# Side-chain edits in a minibinder against NuoE

The binder covers a largely helical surface of NADH-quinone oxidoreductase subunit NuoE from Chloroflexota, where an aliphatic patch adjoins a stretch rich in aromatic residues.

Target sequence: MSVATEQAPSAVLDVSPEEKAVLDQILAENKGKPGATMVVLTLTQEKLGYVSPAMQRYLARELGVPLSHIYGVLTFYSFFRMSPVGRHKISICLGTACYVRGGPTLLEKFQQVLGVGVGETTEDRRFTLEVCRCVGACSQAPVVMIDDDIIGRVQPQNVGKILRDYE

Starting design, 80 residues: SHSFSSMSPRQIVRLIERALEEHLDKPRSRDGNGFFSREEFDRATEELAAFFRWLLKKSKLSEKLADRFMRRLERRLRRQ

Modelled complex:
């Protein structure tokens, strides 16, 4: 479903001049090198916050790779973002220990409370919901990370209370 | 919007380990069926290895520690 906004005619079809300047610098330094696609996408996200569809189209053309390859990389690795991220990042651990100890149920509760799916950001840009694999705290399963905080033994009924600490 | 140069070595290592786990554990296909060919998998693996080397050079880890870590990563990648 295409977005019908006040900018609908151009619908963010092209990168802005400011975005283009940043992307061109990244490309000039990394194009043609081994691993260029991953490096360019990572630097784009670092400098611009996310890799928008317009940026994906521009980078695919400049790197000489199919757009589907760019999209595939961005959707395969969980640390990439294709849209603005919320002020706080929530990562639900679905590693083996957390999975068997209720990780999926906990994920469902976060989706319900936040009103978004995996990889999505709340309307107020407060939270982005993700999943991740083992964070090295399996004895504390089920585990949730919010920003740099690791929260263990999280129960679904406490999700709302936990979220209140993250404005 | 901070540069990767502001990430601690620990943060970079965690990012690498997450990416490696995702590469080894998930199917290569966007539809979840795996790779269309061995050549496609090998190319993605080489690209990921080059990316890890780039990250480690940015990490400010000592060259000795980064080399040891990279050798361990490459060993895991070759097991596929």
């Amino acid at each position: 479903m295409s977005v019908a906004t006040e900018q609908a005619p151009s619908a963010v079809l092209d990168v802005s001049p400011e975005e283009k300047a940043v992307l061109d610098q990244i490309l000039a330094e990394n194009k043609g090198k081994p691993g260029a696609t991953m490096v360019v996408l990572t630097l784009t996200q670092e400098k611009l916050g996310y890799v928008s569809p317009a940026m994906q189209r521009y980078l695919a053309r400049e790197l000489g790779v199919p757009l589907s390859h760019i999209y595939g990389v961005l959707t395969f690795y969980s640390f990439f973002r294709m849209s603005p991220v919320g002020r706080h990042k929530i990562s639900i651990c679905l590693g083996t220990a957390c999975y068997v100890r209720g990780g999926p149920t906990l994920l469902e509760k976060f989706q319900q409370v936040l009103g978004v799916g995996v990889g999505e950001t709340t309307e107020d840009r407060r939270f982005t919901l993700e999943v991740c694999r083992c964070v090295g705290a399996c004895s504390q399963a089920p585990v949730v990370m919010i920003d740099d905080d690791i929260i263990g033994r999280v129960q679904p009924q406490n999700v709302g209370k936990i979220l209140r600490d993250y404005e | 919007s901070h540069s990767f140069s502001s990430m601690s070595p620990r943060q970079i290592v965690r990012l690498i380990e997450r990416a490696l786990e995702e590469h080894l554990d998930k199917p290569r296909s966007r539809d979840g069926n795996g790779f269309f060919s061995r050549e496609e998998f090998d190319r993605a693996t080489e690209e990921l290895a080059a990316f890890f080397r780039w990250l480690l050079k940015k990490s400010k880890l000592s060259e000795k520690l980064a080399d040891r870590f990279m050798r361990r990563l490459e060993r895991r990648l070759r097991r596929q």

Binder helix 1 and the loop after it meet the aromatic stretch at target F76, Y77, S78 and F79. Helix 2 lies across target P34, G35, M38, V39, T42 and L43, and the N-terminal loop reaches target E46. Below, residues belong to the binder unless marked as the target's. All structures and binding outcomes are computed predictions, not measurements.

## 1. R28A, F35K, L48H

Loop residues R28 and F35 make no consistent target contact, while L48 in helix 2 rests against target Y77. The variant is predicted to be damaging and is dropped. It cannot be placed reliably on the target. A polar histidine may suit the aromatic surface less well than leucine, though the edits are not separated.

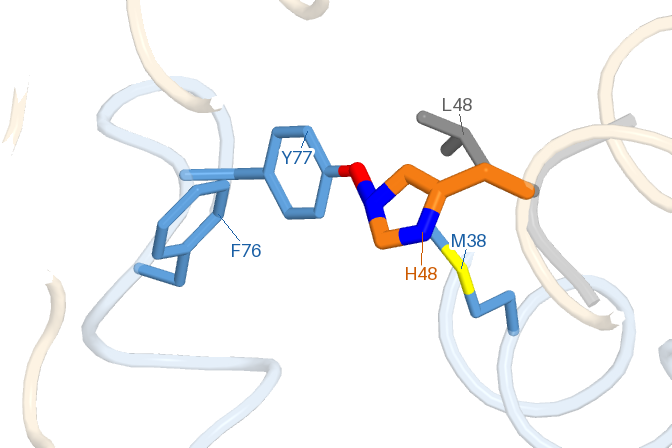
L48H with target M38, F76 and Y77, showing the old side chain in gray, the new one in orange and target residues in blue. Each close-up shows one of several predicted models, with close polar atoms joined by dashes; a bond that most other predictions lack is treated as absent in the text.

## 2. A50G

The methyl group of A50, in helix 2, sits against target P34. Predicted affinity is lower with glycine, so alanine stays. No dependable bound arrangement emerges. Glycine removes a small nonpolar contact and may also loosen the helix.

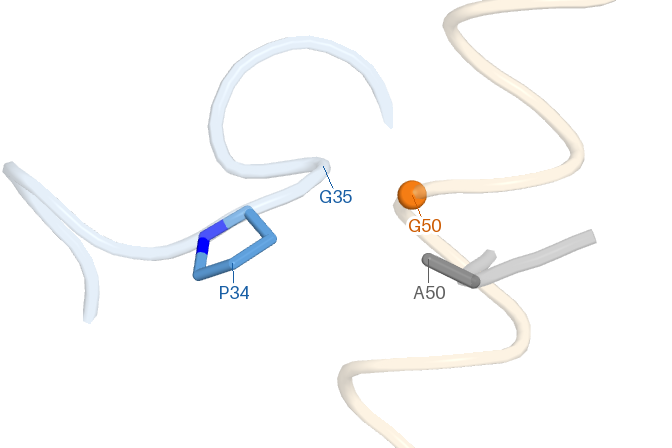
A50G beside target P34 and G35.

## 3. H2P, R28A, E47D

In the loops, H2 grazes target E46 and R28 has no lasting contact, while E47 in helix 2 lies against target G35. The combination is predicted to be tolerated, with no clear gain, and the starting design is kept. P2 and D47 retain the same contacts and A28 adds none, consistent with a little-changed interface.

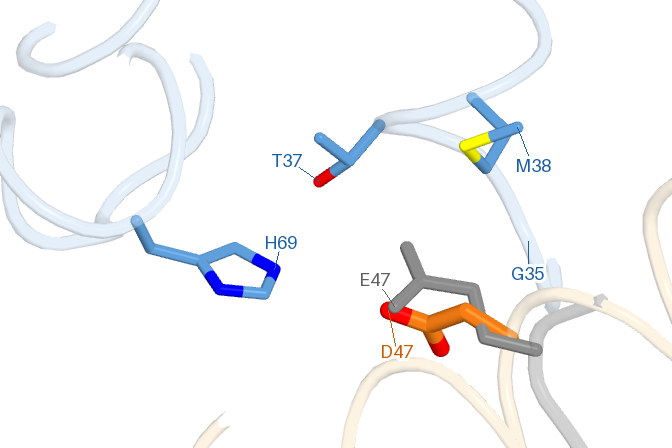
E47D with target G35, T37, M38 and H69.

## 4. D25S, P27R, E47R

D25 in helix 1 and P27 in the following loop do not engage the target steadily, whereas E47 meets target G35. This variant has lower predicted affinity and is set aside. The binder shifts, leaving R47 only skimming target G35, M38 and H69, although R18 gains a hydrogen bond to target S78 and H23 reaches target F76. A long, positive side chain may fit poorly at position 47, but the other edits could contribute.

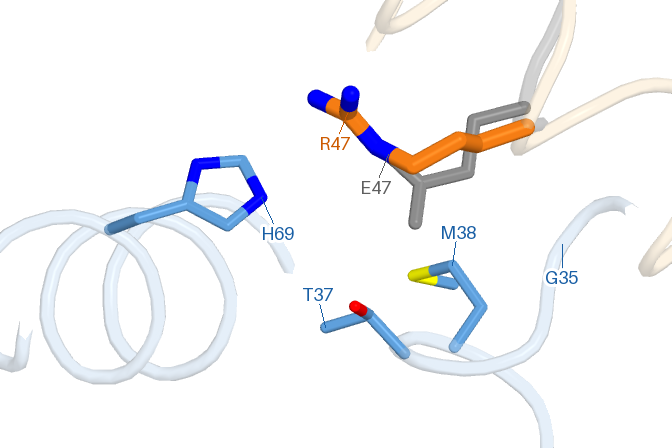
E47R with target G35, T37, M38 and H69.

## 5. E47D

E47, which contacts target G35, is shortened by one methylene with no accompanying edit. Predicted affinity is much higher, and this becomes the best design so far.

D47 still meets target G35. Elsewhere, R18 and E40 gain hydrogen bonds to target S78 and S68, respectively, and F35 reaches target T75, while S3 loses its contact with target E46 and F4 with target T42. The shorter acid may let the binder seat better. Variant 3 contains the same edit, which suggests that H2P, R28A or both offset its benefit there.

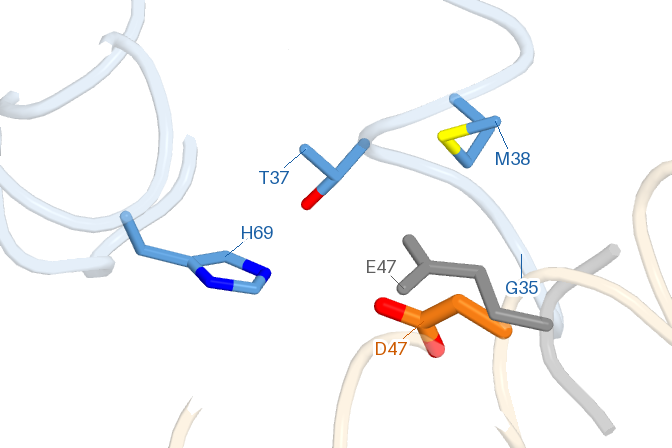
E47D beside target G35, T37, M38 and H69.

## 6. A19V, F41M, L48A

A19 in helix 1 lightly touches target Y77. In helix 2, F41 grazes target F76 and L48 rests on target Y77. Together the edits are predicted to be strongly damaging, and none is kept.

V19 and M41 make fuller contact with their partners, but A48 scarcely reaches target Y77. The binder moves, and despite some new contacts, F35 leaves target T75 and F76, and F36 leaves target G72. Loss of leucine's bulk is a plausible cause, though it is not tested alone.

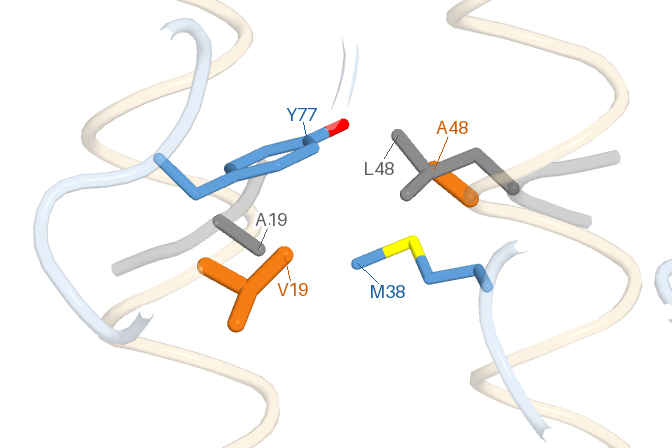
A19V and L48A with target M38 and Y77.

## 7. P27M

Loop residue P27 has only a glancing contact with target F76. Methionine gives much lower predicted affinity and is rejected. M27 finds no steady partner. H23 gains contact with target F76, but R18 loses its hydrogen bond to target S78, E22 its contact with target Y77, and F35 its contact with target T75. Proline's restricted backbone may hold the loop in a shape that positions these residues.

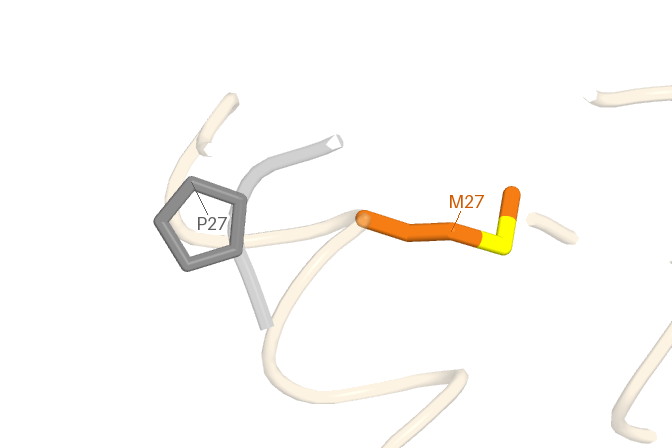
P27M, with the old binder overlaid on the new pose and no target residue near enough to draw.

## 8. H2L, A19L, E40V

H2 lies against target E46 and hydrogen-bonds to its backbone, and A19 brushes target Y77. E40, in helix 2, hydrogen-bonds to target S68 and contacts target H69. The variant is predicted to be damaging relative to the best design so far and is discarded.

L2 now meets target Q25 and K47, L19 target Y77, and V40 target G72. Meanwhile F36 loses target V73 and L48 loses target Y77. The new nonpolar contacts apparently fail to repay the lost hydrogen bonds and displaced packing.

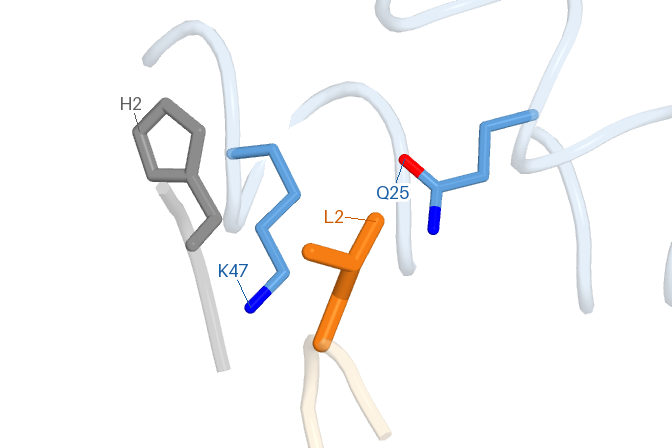
H2L with target Q25 and K47, the old binder overlaid on the new pose.

## 9. L15Q

L15 in helix 1 sits against the ring of target F79. Predicted affinity is far lower with glutamine, and leucine is retained. The variant has no reliably modeled position on the target. Because the side chains are similar in size, the likely problem is a polar amide in a hydrophobic contact.

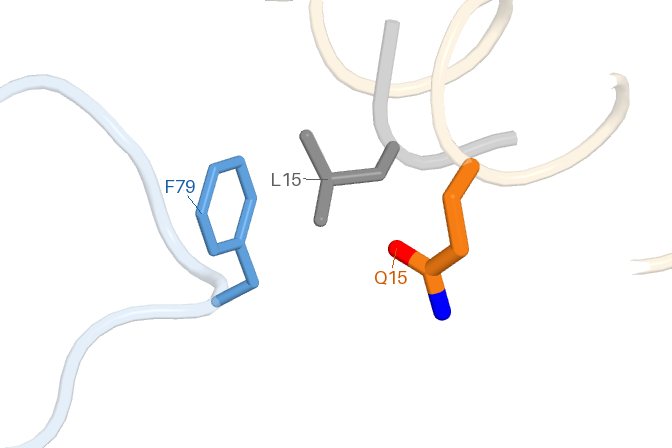
L15Q beside target F79.

## 10. K26E

Loop residue K26 lies along target F76 and hydrogen-bonds to its backbone. Reversing the charge is predicted to be severely damaging, so lysine stays. E26 has no stable contact, although S3 regains target E46 and F4 regains target T42. Glutamate cannot donate a hydrogen bond to a backbone carbonyl and offers less aliphatic surface to the ring, and either could explain the loss.

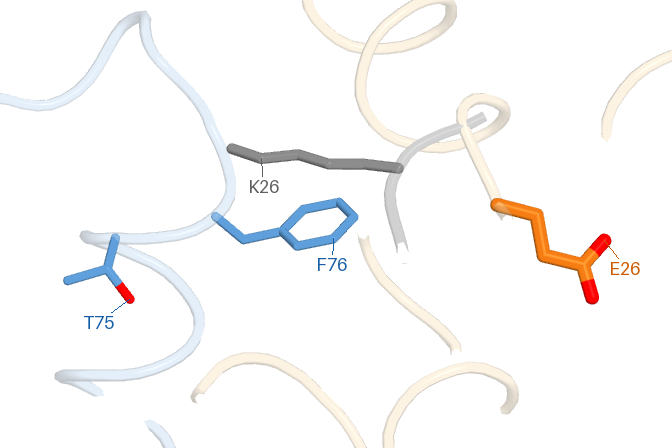
K26E with target T75 and F76.

## 11. E22A, A44K, F51E

E22 in helix 1 contacts target Y77 and hydrogen-bonds to the side chain and backbone of target S78. In helix 2, A44 skims target H69 and Y77, and F51 covers target M38, V39 and T42. Much lower predicted affinity rules the variant out.

Its placement is too uncertain to assign contacts. A charge on the aliphatic patch, lost hydrogen bonds and a lysine near the aromatic stretch are all plausible causes that cannot be told apart here.

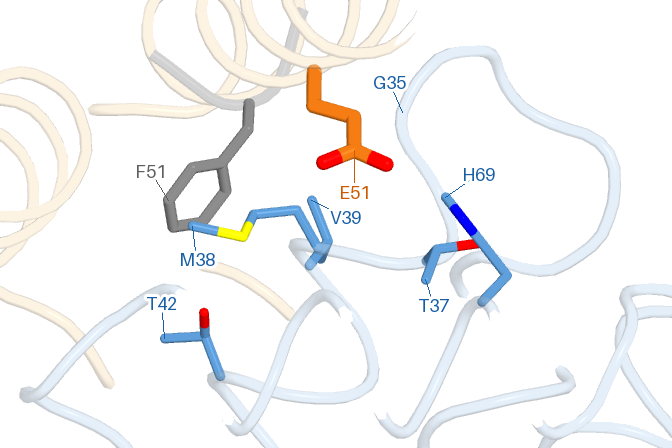
F51E with target G35, T37, M38, V39, T42 and H69.

## 12. R43T, A44L, F51W

Along helix 2, R43 contacts target H69, A44 just reaches target H69 and Y77, and F51 lies over target M38, V39 and T42. The set is predicted to be advantageous and joins E47D in the best design so far.

T43 has no steady contact, L44 rests on target Y77, and W51 spans target M38, V39 and F79 while hydrogen-bonding to target T42. A19, F41 and W54 gain contacts with target F79, F76 and T42, respectively. F35 releases target T75 and F76, and E40 loses its bond to target S68. Larger hydrophobic side chains and the indole NH may improve the fit, but no single edit can be credited.

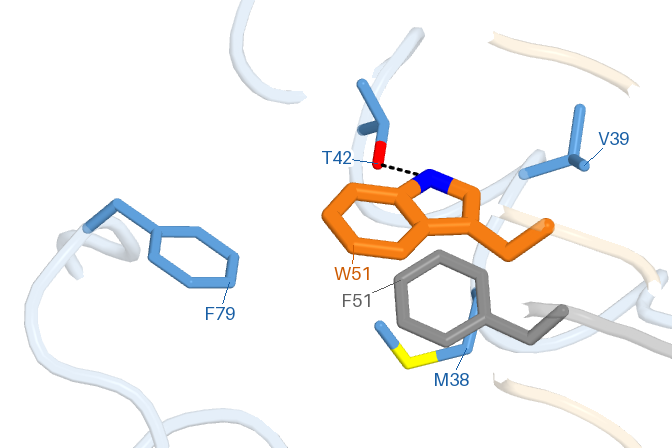
F51W with target M38, V39, T42 and F79.

## 13. S62D

S62 lies in a loop and has no regular partner on the target. Predicted affinity is essentially unchanged, and the edit is not adopted. D62 also stays unengaged, which probably explains the tolerance. New contacts of F4, R18 and F35 with target Q45, F79 and F76, respectively, bring no clear benefit.

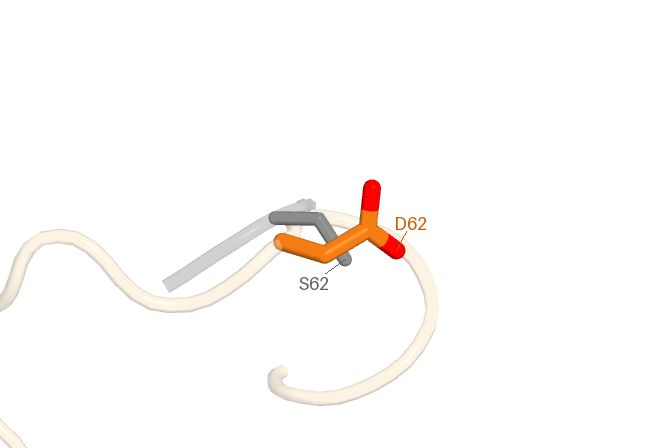
S62D, with the old binder overlaid on the new pose and no target residue within drawing range.

## 14. P27M, S29D, K58R

Neither loop residues P27 and S29 nor K58 in helix 2 consistently touch the target in the best design so far. The edits are predicted to be damaging and are not carried forward. R58 forms a salt bridge with target E46 and L44 gains target F76, while M27 and D29 remain free. These contacts do not explain the decline, although variant 7 makes the loss of proline a suspect.

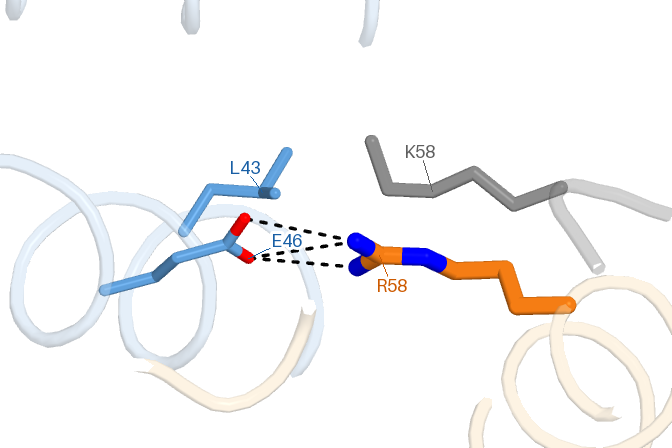
K58R with target L43 and E46.

## 15. S5A, L48F, A50G

S5, in the N-terminal loop, hydrogen-bonds to target E46 through its backbone and side chain. L48 contacts target Y77, and A50 target P34. The variant is predicted to be tolerated but does not replace the best design so far.

A5 disengages and G50 only brushes target P34 and G35. However, F48 reaches both target M38 and Y77, and D47 gains hydrogen bonds to the backbone of target T37 and M38. Such gains may balance the losses, which could explain why A50G is accommodated here but not in variant 2.

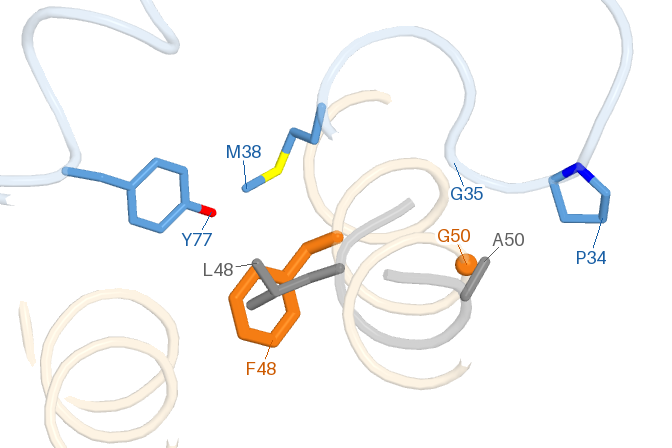
L48F and A50G with target P34, G35, M38 and Y77.

## The final design and what the target favors

The best design overall is variant 12, carrying R43T, A44L, E47D and F51W. Its interface is modeled with confidence, and its predicted affinity is much higher than that of the starting design.

Final sequence: SHSFSSMSPRQIVRLIERALEEHLDKPRSRDGNGFFSREEFDTLTEDLAAWFRWLLKKSKLSEKLADRFMRRLERRLRRQ

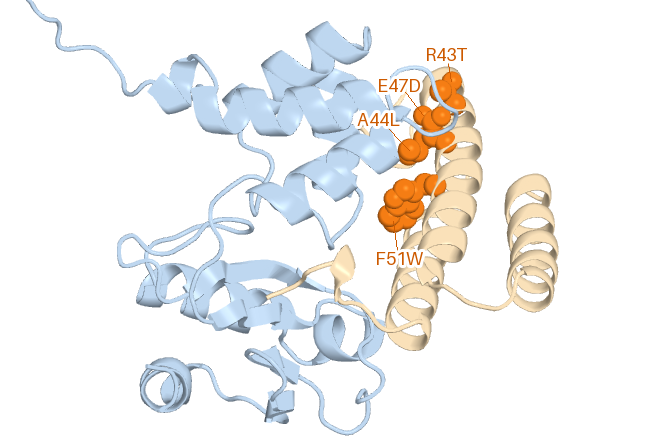
The final complex, with the target in pale blue, the binder in pale orange and side chains that differ from the start as orange spheres.

The predictions favor hydrophobic cover for the target's aromatic stretch: L15 and A19 on target F79, L44 and L48 on target Y77, and F36 and F41 on target F76. On the aliphatic patch they favor large aromatics, W51 and W54, with A50 against target P34. Polar side chains complete the interface, with R18 and E22 hydrogen-bonding to target S78, H23 to target Y77 and S5 to target E46.

Single edits give the clearest support to a short acid at position 47, leucine at 15, lysine at 26 and proline at 27, even though that proline makes little contact. They argue against a polar residue at 15, an acid at 26 and an uncompensated glycine at 50. Less directly, the predictions for combined edits disfavor arginine at 47, a small or polar residue at 48 and an acid at 51.